The target was a lipoprotein from Pseudomonadota, possibly a single domain of it.

Target sequence: MKTVSAFIATAALAALAGYSNIAAAATPAKVSDGVLTTPAGMTLYTFDNDAAGSGKSACNGPCATNWPPLQAEEGDQPSGDYSIVKRDDGKKQWAYKGKPLYQWANDKKPGDKTGDGVKNVWHAAKP

Starting minibinder: SDEERRERVERIERRIAFLRDISNILYNLYEELEARGGDPIILRILEIRITFLQKIIRALQEILEAQ

This is the structural model for those sequences.
Amino acid sequence: MKTVSAFIATAALAALAGYSNIAAAATPAKVSDGVLTTPAGMTLYTFDNDAAGSGKSACNGPCATNWPPLQAEEGDQPSGDYSIVKRDDGKKQWAYKGKPLYQWANDKKPGDKTGDGVKNVWHAAKP
Amino acid sequence: SDEERRERVERIERRIAFLRDISNILYNLYEELEARGGDPIILRILEIRITFLQKIIRALQEILEAQ
Repeated sequence: MKTVSAFIATAALAALAGYSNIAAAATPAKVSDGVLTTPAGMTLYTFDNDAAGSGKSACNGPCATNWPPLQAEEGDQPSGDYSIVKRDDGKKQWAYKGKPLYQWANDKKPGDKTGDGVKNVWHAAKP
Repeated sequence: SDEERRERVERIERRIAFLRDISNILYNLYEELEARGGDPIILRILEIRITFLQKIIRALQEILEAQ
């Protein structure tokens, strides 16, 4: 009885908070502290083996587990400097100025930039 | 001439693509060896080689942009 009421209230608040950010979530990234981040503030990265504007990602399989692609959803449309590339697995990925965007699995909180310079081929994405 | 410039641009673009393919092969080898607990010296050598390839690619891209 008490747990059912708590679940309903918690779910409703999380859903409303999520929905009230729909306009911000329709924008795939924002600029924070000089780099691109997700709307939630998680740093986005580019990969030097990706050719800008090629429409392709060279980071697949284990690479994509470590560097999760910034996934575009069904119905998302290119806008401004943001475009969408189709990954080898058929999923869609956001790109900025033709460069596919990724997160870094080892970043733990908003503002972390621990992926910048990793293996000398990963860089925090800059506007 | 415009044709000579176009041919030069195409050669530079092909060289960049070739070097990027090599860089990707080395990166995939690095990931494979790292996942298996590979020798850290070999991993460091691969990282240095990848870094060197990316510097060459960047230099060629700068030449290309000056065309």

Every structure and binding outcome described here came from computation, not from experiment.

The first step made the binder mutations Glu31→Met and Glu34→Met in helix 1, where both glutamates formed salt bridges with target Lys119. Predicted affinity decreased sharply, and the starting design remained the parent sequence. The variant could not be placed reliably on the target. Methionine carries no charge, so losing the attraction to the lysine was a likely cause.

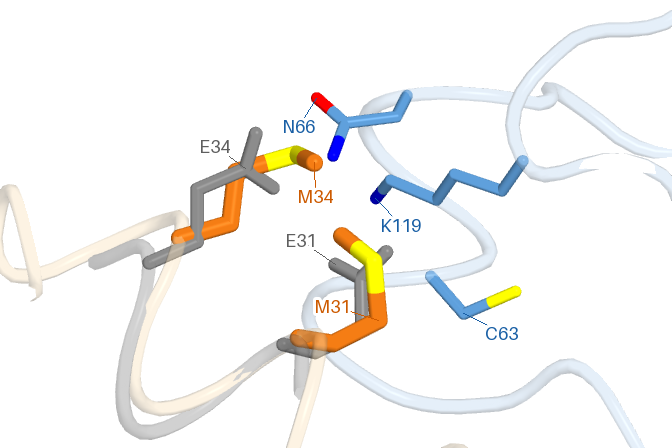
Glu31→Met and Glu34→Met laid onto the parent pose, with old side chains in gray, new ones in orange, and target Cys63, Asn66 and Lys119 in blue. Only one of the repeated predictions is pictured each time, with dashes for its possible hydrogen bonds; a bond that most other predictions lack is treated as absent in the text.

Step two paired Tyr27→Phe in helix 1 with Glu47→Asp in helix 2. The tyrosine lay against target Phe47, Cys63, Lys119 and Val121 and hydrogen-bonded to Trp122; the glutamate touched target Lys119 and hydrogen-bonded to Asn120. The pair was expected to hurt badly and was dropped. No dependable complex emerged. Removing the hydroxyl and shortening the acid may have broken those hydrogen bonds, though the effects could not be separated.

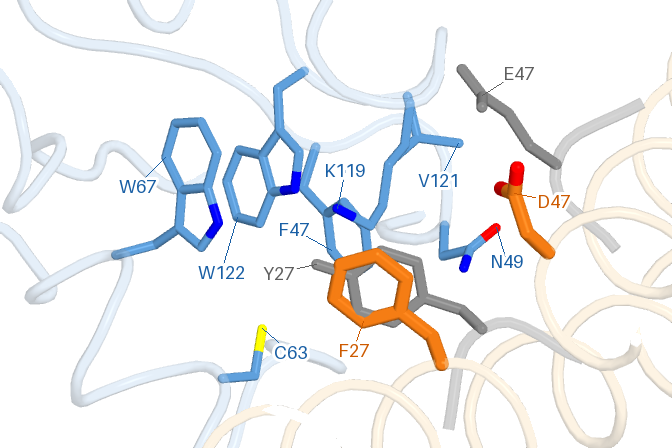
Tyr27→Phe and Glu47→Asp, with target Phe47, Cys63, Lys119, Val121 and Trp122.

Step three combined Tyr27→Val, Glu31→Tyr and Ile48→Arg. These replaced the ring beside target Phe47, a glutamate paired with target Lys119, and a helix 2 residue with no lasting contact. Predicted affinity increased, and the variant became the parent sequence. Val27 still touched target Phe47, while Tyr31 settled against target Pro62, Cys63, Asn66, Trp67 and Lys119 and hydrogen-bonded to Trp67. Arg48 stayed out of the interface.

Elsewhere, binder Asn28 gained a hydrogen bond to the backbone of target Ala58, Glu32 met target Pro62, and Glu47 formed a salt bridge with target Lys119. Binder Thr51 and Gln54 lost their hydrogen bonds to target Asn120 and Asn49, respectively. The new tyrosine plausibly helped by burying its ring while keeping a polar partner, perhaps with valine making room, but no mutation was tested alone.

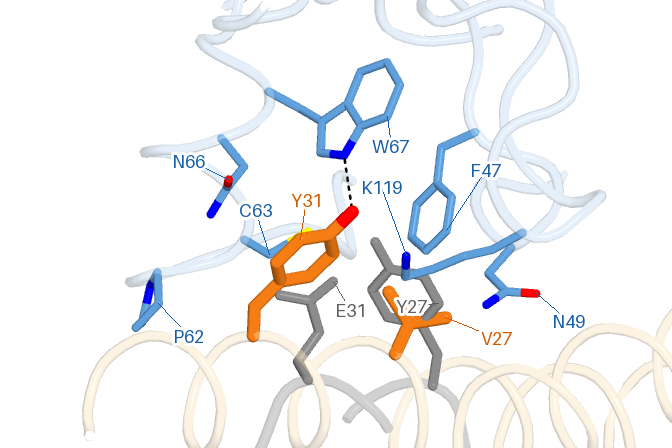
Glu31→Tyr and Tyr27→Val, with target Phe47, Pro62, Cys63, Asn66, Trp67 and Lys119.

Step four introduced Tyr30→Phe in helix 1, where the ring rested on target Lys119, and Thr51→Ser in helix 2, where threonine only grazed target Lys119 and Asn120. Together they were expected to help, and both were carried forward. Phe30 kept the lysine contact and Ser51 remained marginal, so the contacts did not explain the gain.

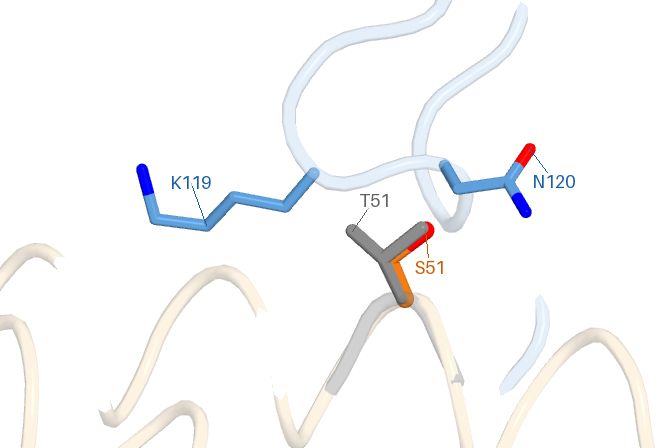
Thr51→Ser, with target Lys119 and Asn120.

In step five, Phe30→Asp and Tyr31→Glu replaced the ring on target Lys119 and the ring beside target Pro62 and Trp67. A large decrease in predicted affinity left the parent sequence unchanged. Both new acids, along with binder Glu34, formed salt bridges with target Lys119, while binder Glu47 lost its own. Glu31 touched target Pro62 and Cys63 and hydrogen-bonded to Asn66, but no longer reached Trp67. Binder Asn24 shifted its hydrogen bond from target Ala58 to Asn49. Extra charge around one lysine apparently could not replace buried aromatic surface.

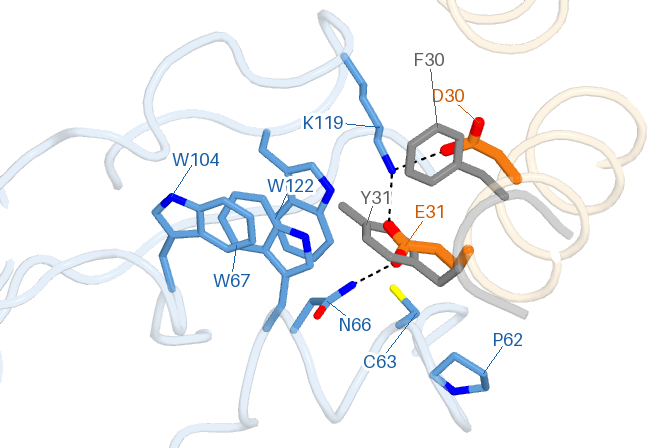
Tyr31→Glu and Phe30→Asp, with target Pro62, Cys63, Asn66, Trp67 and Lys119.

Step six tried Phe30→Gln and Gln54→Phe. Phe30 leaned on target Lys119, while Gln54, in helix 2, hydrogen-bonded to target Asp48 and also touched Asn120 and Val121. Predicted affinity fell steeply, and neither mutation was kept. The binder had no clear placement. A phenyl ring cannot supply glutamine's hydrogen bond, and glutamine offers the lysine less nonpolar surface, so either could have contributed.

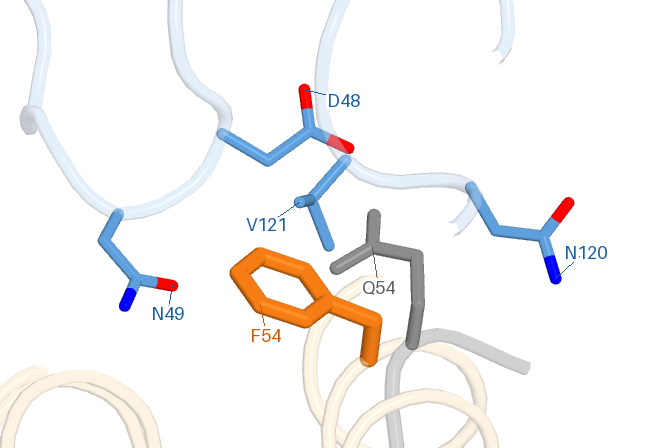
Gln54→Phe, with target Asp48, Asn49, Asn120 and Val121.

Step seven made Tyr31→Arg and Glu32→Gly, changing the tyrosine bonded to target Trp67 and its helix 1 neighbor on target Pro62. This was expected to hurt greatly and was set aside. The modelled complex was too uncertain to show contacts. Arginine may have been repelled by target Lys119, and glycine tends to destabilize a helix.

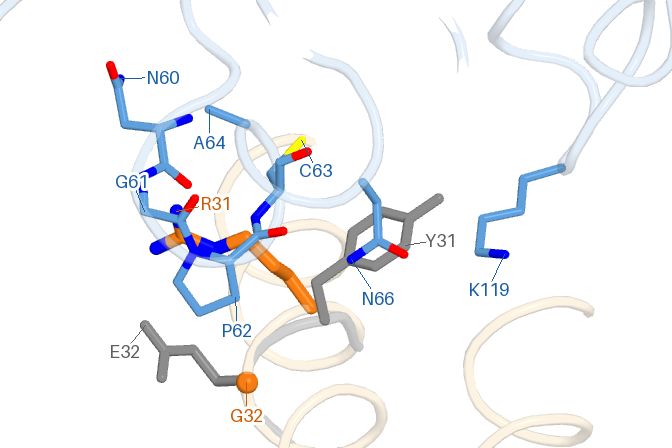
Tyr31→Arg and Glu32→Gly laid onto the parent pose, with target Pro62, Cys63, Asn66 and Lys119.

Step eight joined Tyr31→Leu, at the target's Pro62 and Trp67 patch, to Glu47→Asp, which shortened an acid paired with target Lys119. Predicted affinity decreased markedly, so the parent sequence stood. No trustworthy binding arrangement was found. Leucine is hydrophobic but lacks tyrosine's flat ring and hydroxyl, a plausible loss here, although its effect was not isolated.

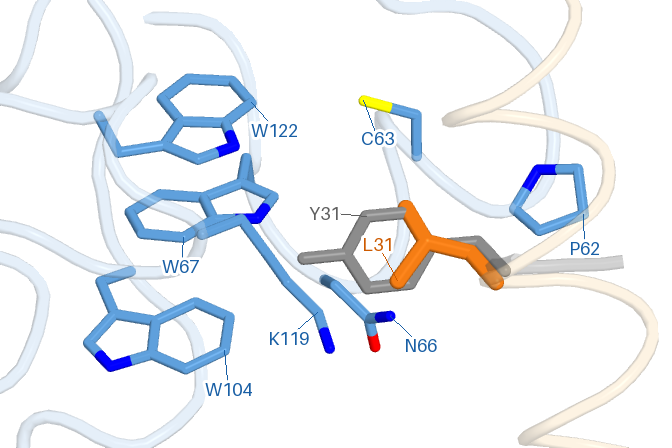
Tyr31→Leu, with target Pro62, Cys63, Asn66, Trp67 and Lys119.

Asn24→Tyr and Glu32→Gly made up step nine. In helix 1, Asn24 touched target Asn49 and Ala58, hydrogen-bonding to the latter's backbone, and Glu32 touched target Pro62. The variant was expected to bind far more weakly and was discarded. Its position on the target was unresolved. Tyrosine may have been too bulky so near the target backbone, and glycine may again have loosened the helix.

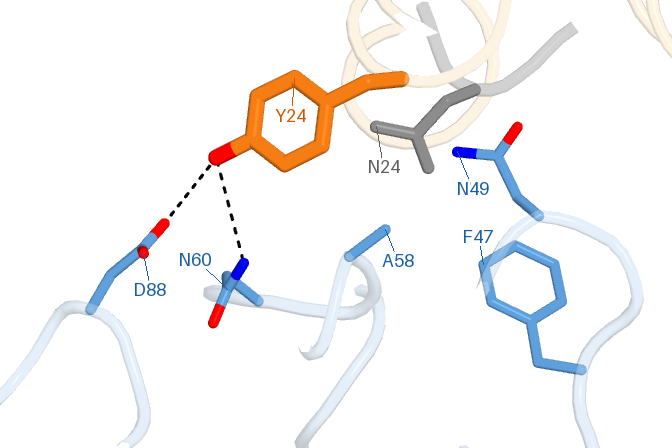
Asn24→Tyr, with target Phe47, Asn49, Ala58 and Asn60.

Step ten tested Val27→Tyr and Glu47→Arg, at the valine touching target Phe47 and the glutamate paired with target Lys119. Predicted affinity dropped heavily, and the parent sequence was retained. Without a reliable complex, the reasons were tentative. Arginine put a positive charge near the lysine, and the tyrosine that fitted at position 27 in the starting design may have lacked room beside binder Tyr31.

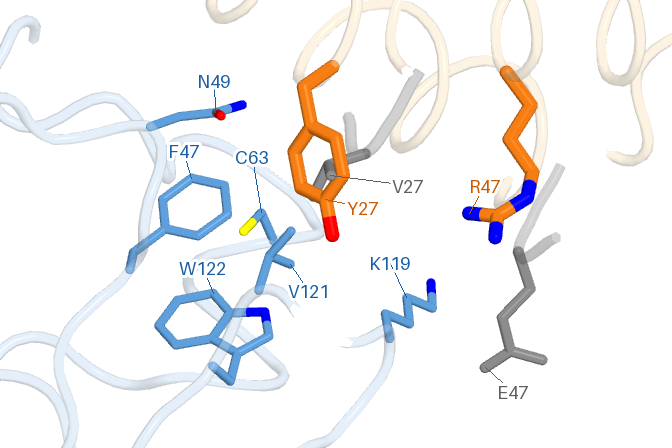
Val27→Tyr and Glu47→Arg, with target Phe47, Lys119, Val121 and Trp122.

Step eleven changed helix 2 with Glu47→Asp and Lys55→Asp. Glu47 lay along target Lys119 in a salt bridge, and Lys55 only brushed target Asn120. Predicted affinity increased, and both mutations entered the parent sequence. Asp47 kept the salt bridge, Asp55 hydrogen-bonded to target Asn120, and binder Ser51 gained a backbone hydrogen bond to that same residue. Better engagement of the asparagine probably contributed. Aspartate at position 47 was evidently acceptable here, suggesting that its partner mutations or surroundings mattered in steps two and eight.

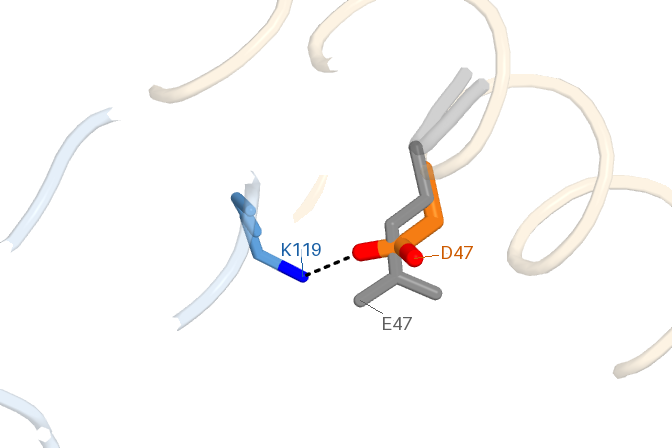
Glu47→Asp, with target Lys119.

In step twelve, Asn28→Gln lengthened the helix 1 amide bonded to the backbone of target Ala58, and Leu64→Ala trimmed a helix 2 residue with no persistent contact. Predicted affinity was essentially unchanged, and the variant was not adopted. Gln28 only skimmed target Ala58, and binder Ala64 stayed clear of the interface. The lost hydrogen bond therefore seemed to be worth little.

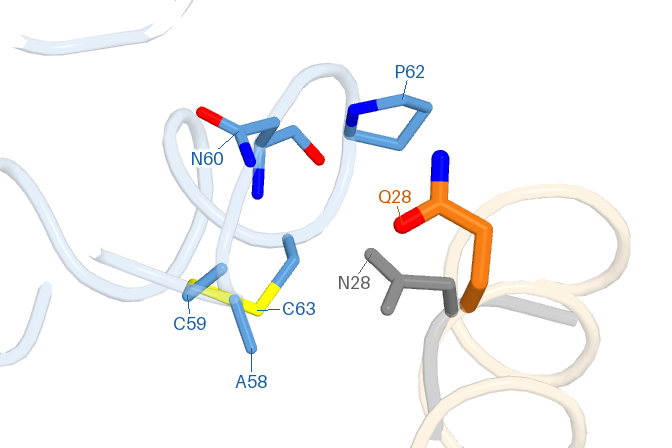
Asn28→Gln, with target Ala58, Cys59, Asn60 and Pro62.

Step thirteen brought Phe30→Ile and Arg58→Glu. Phe30 rested on target Lys119, while Arg58, in helix 2, formed a salt bridge with target Asp48 and hydrogen bonds with Asn120 and His123. The combination was expected to hurt severely and was dropped. Ile30 hardly reached the lysine, and Glu58 made only glancing contact with target Asn120. Binder Ile50 also lost contact with target Val121, and binder Ser51 and Gln54 lost their hydrogen bonds to target Asn120 and Asp48. Repulsion between Glu58 and target Asp48, poorer cover of the lysine, or both may have loosened this side of the interface.

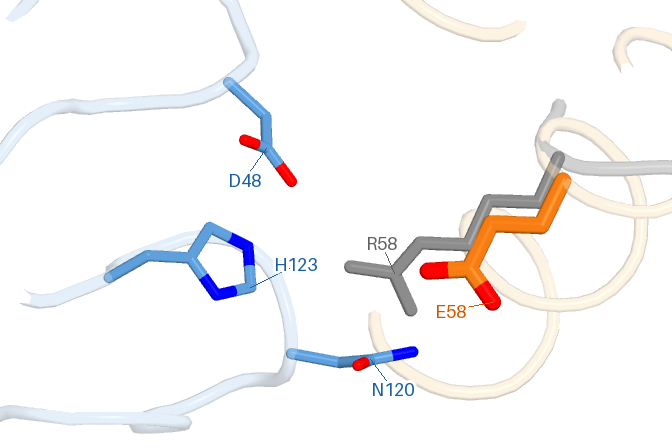
Arg58→Glu, with target Asp48, Asn120 and His123.

Step fourteen combined Arg20→Met, Phe30→Tyr and Ser51→Asn. Arg20, in helix 1, lightly touched target Asp48 and Asn49, Phe30 lay on target Lys119, and Ser51 had its backbone bond to target Asn120. Predicted affinity decreased, and the parent sequence stayed. Met20 remained peripheral and Tyr30 kept the lysine contact, but Asn51 lost the hydrogen bond and binder Ile50 left target Val121. A poorer fit of helix 2 may have outweighed a new bond from binder Asn28 to the backbone of target Asn60.

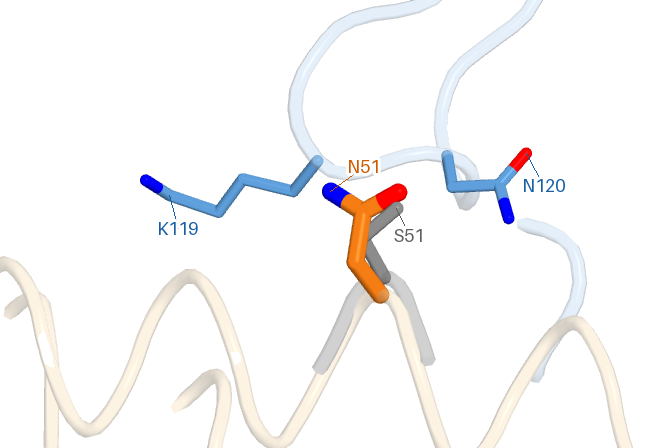
Ser51→Asn, with target Lys119 and Asn120.

Step fifteen made Asp21→Gly, at a helix 1 position without stable contacts, and Arg58→Asn, at the arginine engaging target Asp48, Asn120 and His123. The pair was expected to help and was carried into the parent sequence. Neither new residue held a contact with the target, but binder Arg20 gained a hydrogen bond to the backbone of target Asp48. The contacts did not readily explain the gain, though they suggested that Arg58's network was dispensable and that its loss alone did not account for step thirteen.

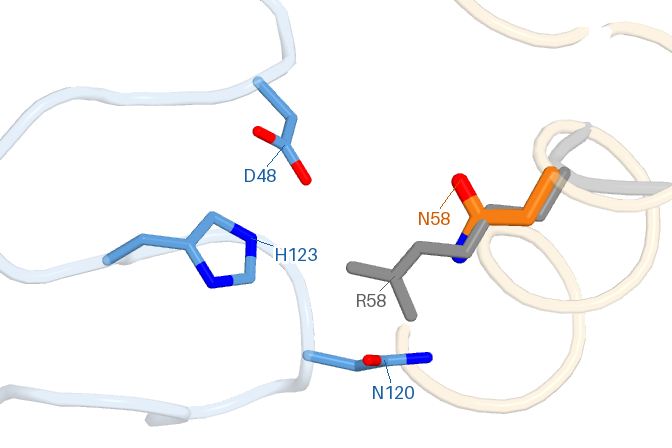
Arg58→Asn, with target Asp48, Asn120 and His123.

Step sixteen altered helix 1 with Asp2→Glu, Asn28→Gln and Glu32→Ala. Asp2 had no regular partner, Asn28 bonded to the backbone of target Ala58, and Glu32 touched target Pro62. Predicted affinity stayed about level, and the parent sequence was kept. Glu2 remained unengaged, Gln28 and Ala32 retained only faint contact, and binder Arg20 and Asn24 gained hydrogen bonds to target Asn49. Either the weakened contacts mattered little or the new ones offset them.

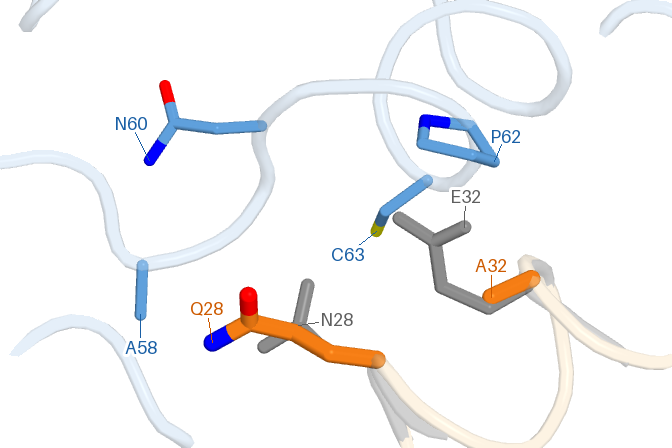
Asn28→Gln and Glu32→Ala, with target Ala58, Asn60, Pro62 and Cys63.

In step seventeen, Asn28→Tyr and Tyr31→Leu replaced the residues hydrogen-bonded to target Ala58 and Trp67, respectively. Predicted affinity decreased greatly, and both were discarded. The binder found no convincing position. As in step eight, leucine probably could not stand in for the tyrosine, although added bulk at position 28 may also have interfered.

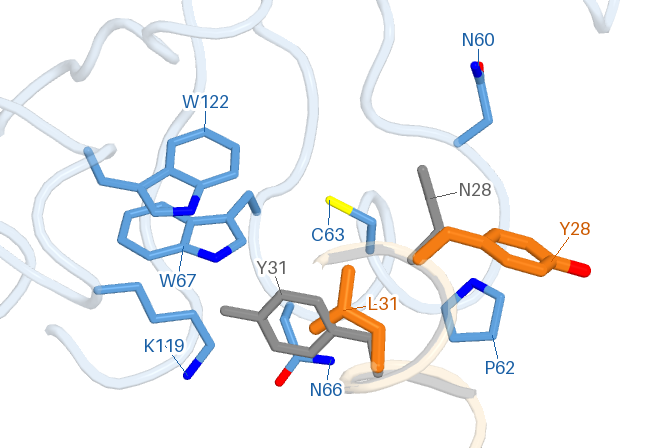
Tyr31→Leu and Asn28→Tyr laid onto the parent pose, with target Asn60, Pro62, Cys63, Asn66 and Trp67.

Step eighteen tried Val27→Phe, Glu32→Lys and Asp55→Asn, at residues that respectively touched target Phe47, touched target Pro62 and hydrogen-bonded to target Asn120. The set was expected to hurt substantially and was not kept. No reliable contacts could be read. Crowding between a ring at position 27 and binder Tyr31 would agree with step ten, but the charge changes could also have been responsible.

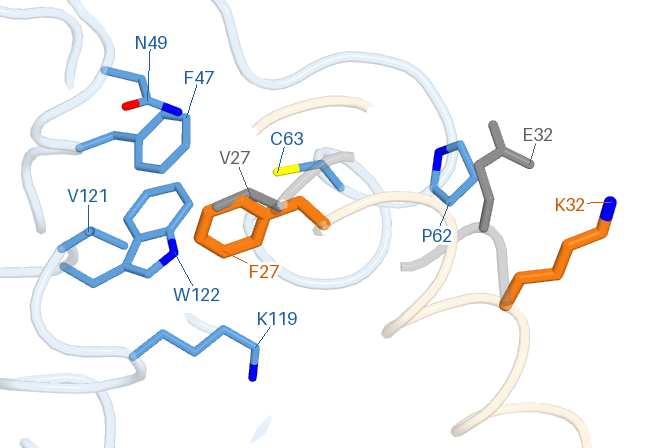
Val27→Phe and Glu32→Lys, with target Phe47, Pro62, Cys63, Lys119 and Trp122.

The best design overall came from step fifteen, with far higher predicted affinity than the start. It carried Asp21→Gly, Tyr27→Val, Tyr30→Phe, Glu31→Tyr, Glu47→Asp, Ile48→Arg, Thr51→Ser, Lys55→Asp and Arg58→Asn.

Final sequence: SDEERRERVERIERRIAFLRGISNILVNLFYELEARGGDPIILRILDRRISFLQDIINALQEILEAQ

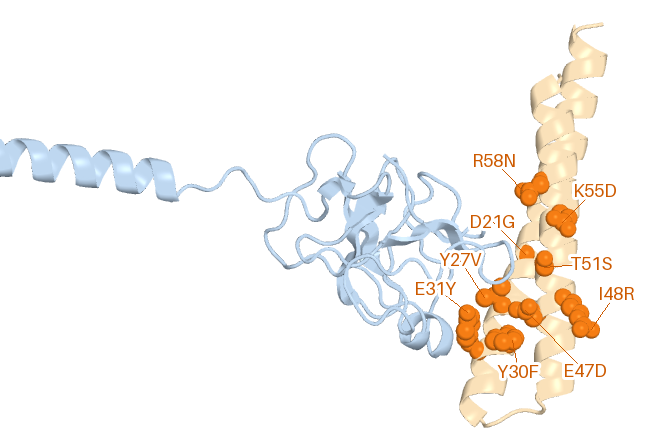
The whole final complex, with the target in pale blue, the binder in pale orange, and side chains that differ from the start as orange spheres.

On helix 1, the predictions favored tyrosine at binder position 31, lying against target Pro62, Cys63 and Asn66 and hydrogen-bonding to Trp67, together with a compact valine at 27 against target Phe47. Target Lys119 was best met by both nonpolar surface and charge, from binder Phe30, Tyr31 and Ile50 and an acid at 47. Around target Asp48, Asn49 and Asn120, the favored binder residues were polar: Arg20, Ser23, Asn24, a small serine at 51, Gln54 and Asp55. Binder positions 28 and 32 tolerated glutamine and alanine, respectively, and 58 needed no contact at all.

The predictions disfavored variants that replaced binder Tyr31, lost the ring at 30, or put a ring at 27 alongside Tyr31. They also went against those with aromatics at 24, 28 or 54, glycine at 32, arginine at 47 near target Lys119, or glutamate at 58 near target Asp48. Because every mutation came with others, these preferences applied most securely to the combinations tested.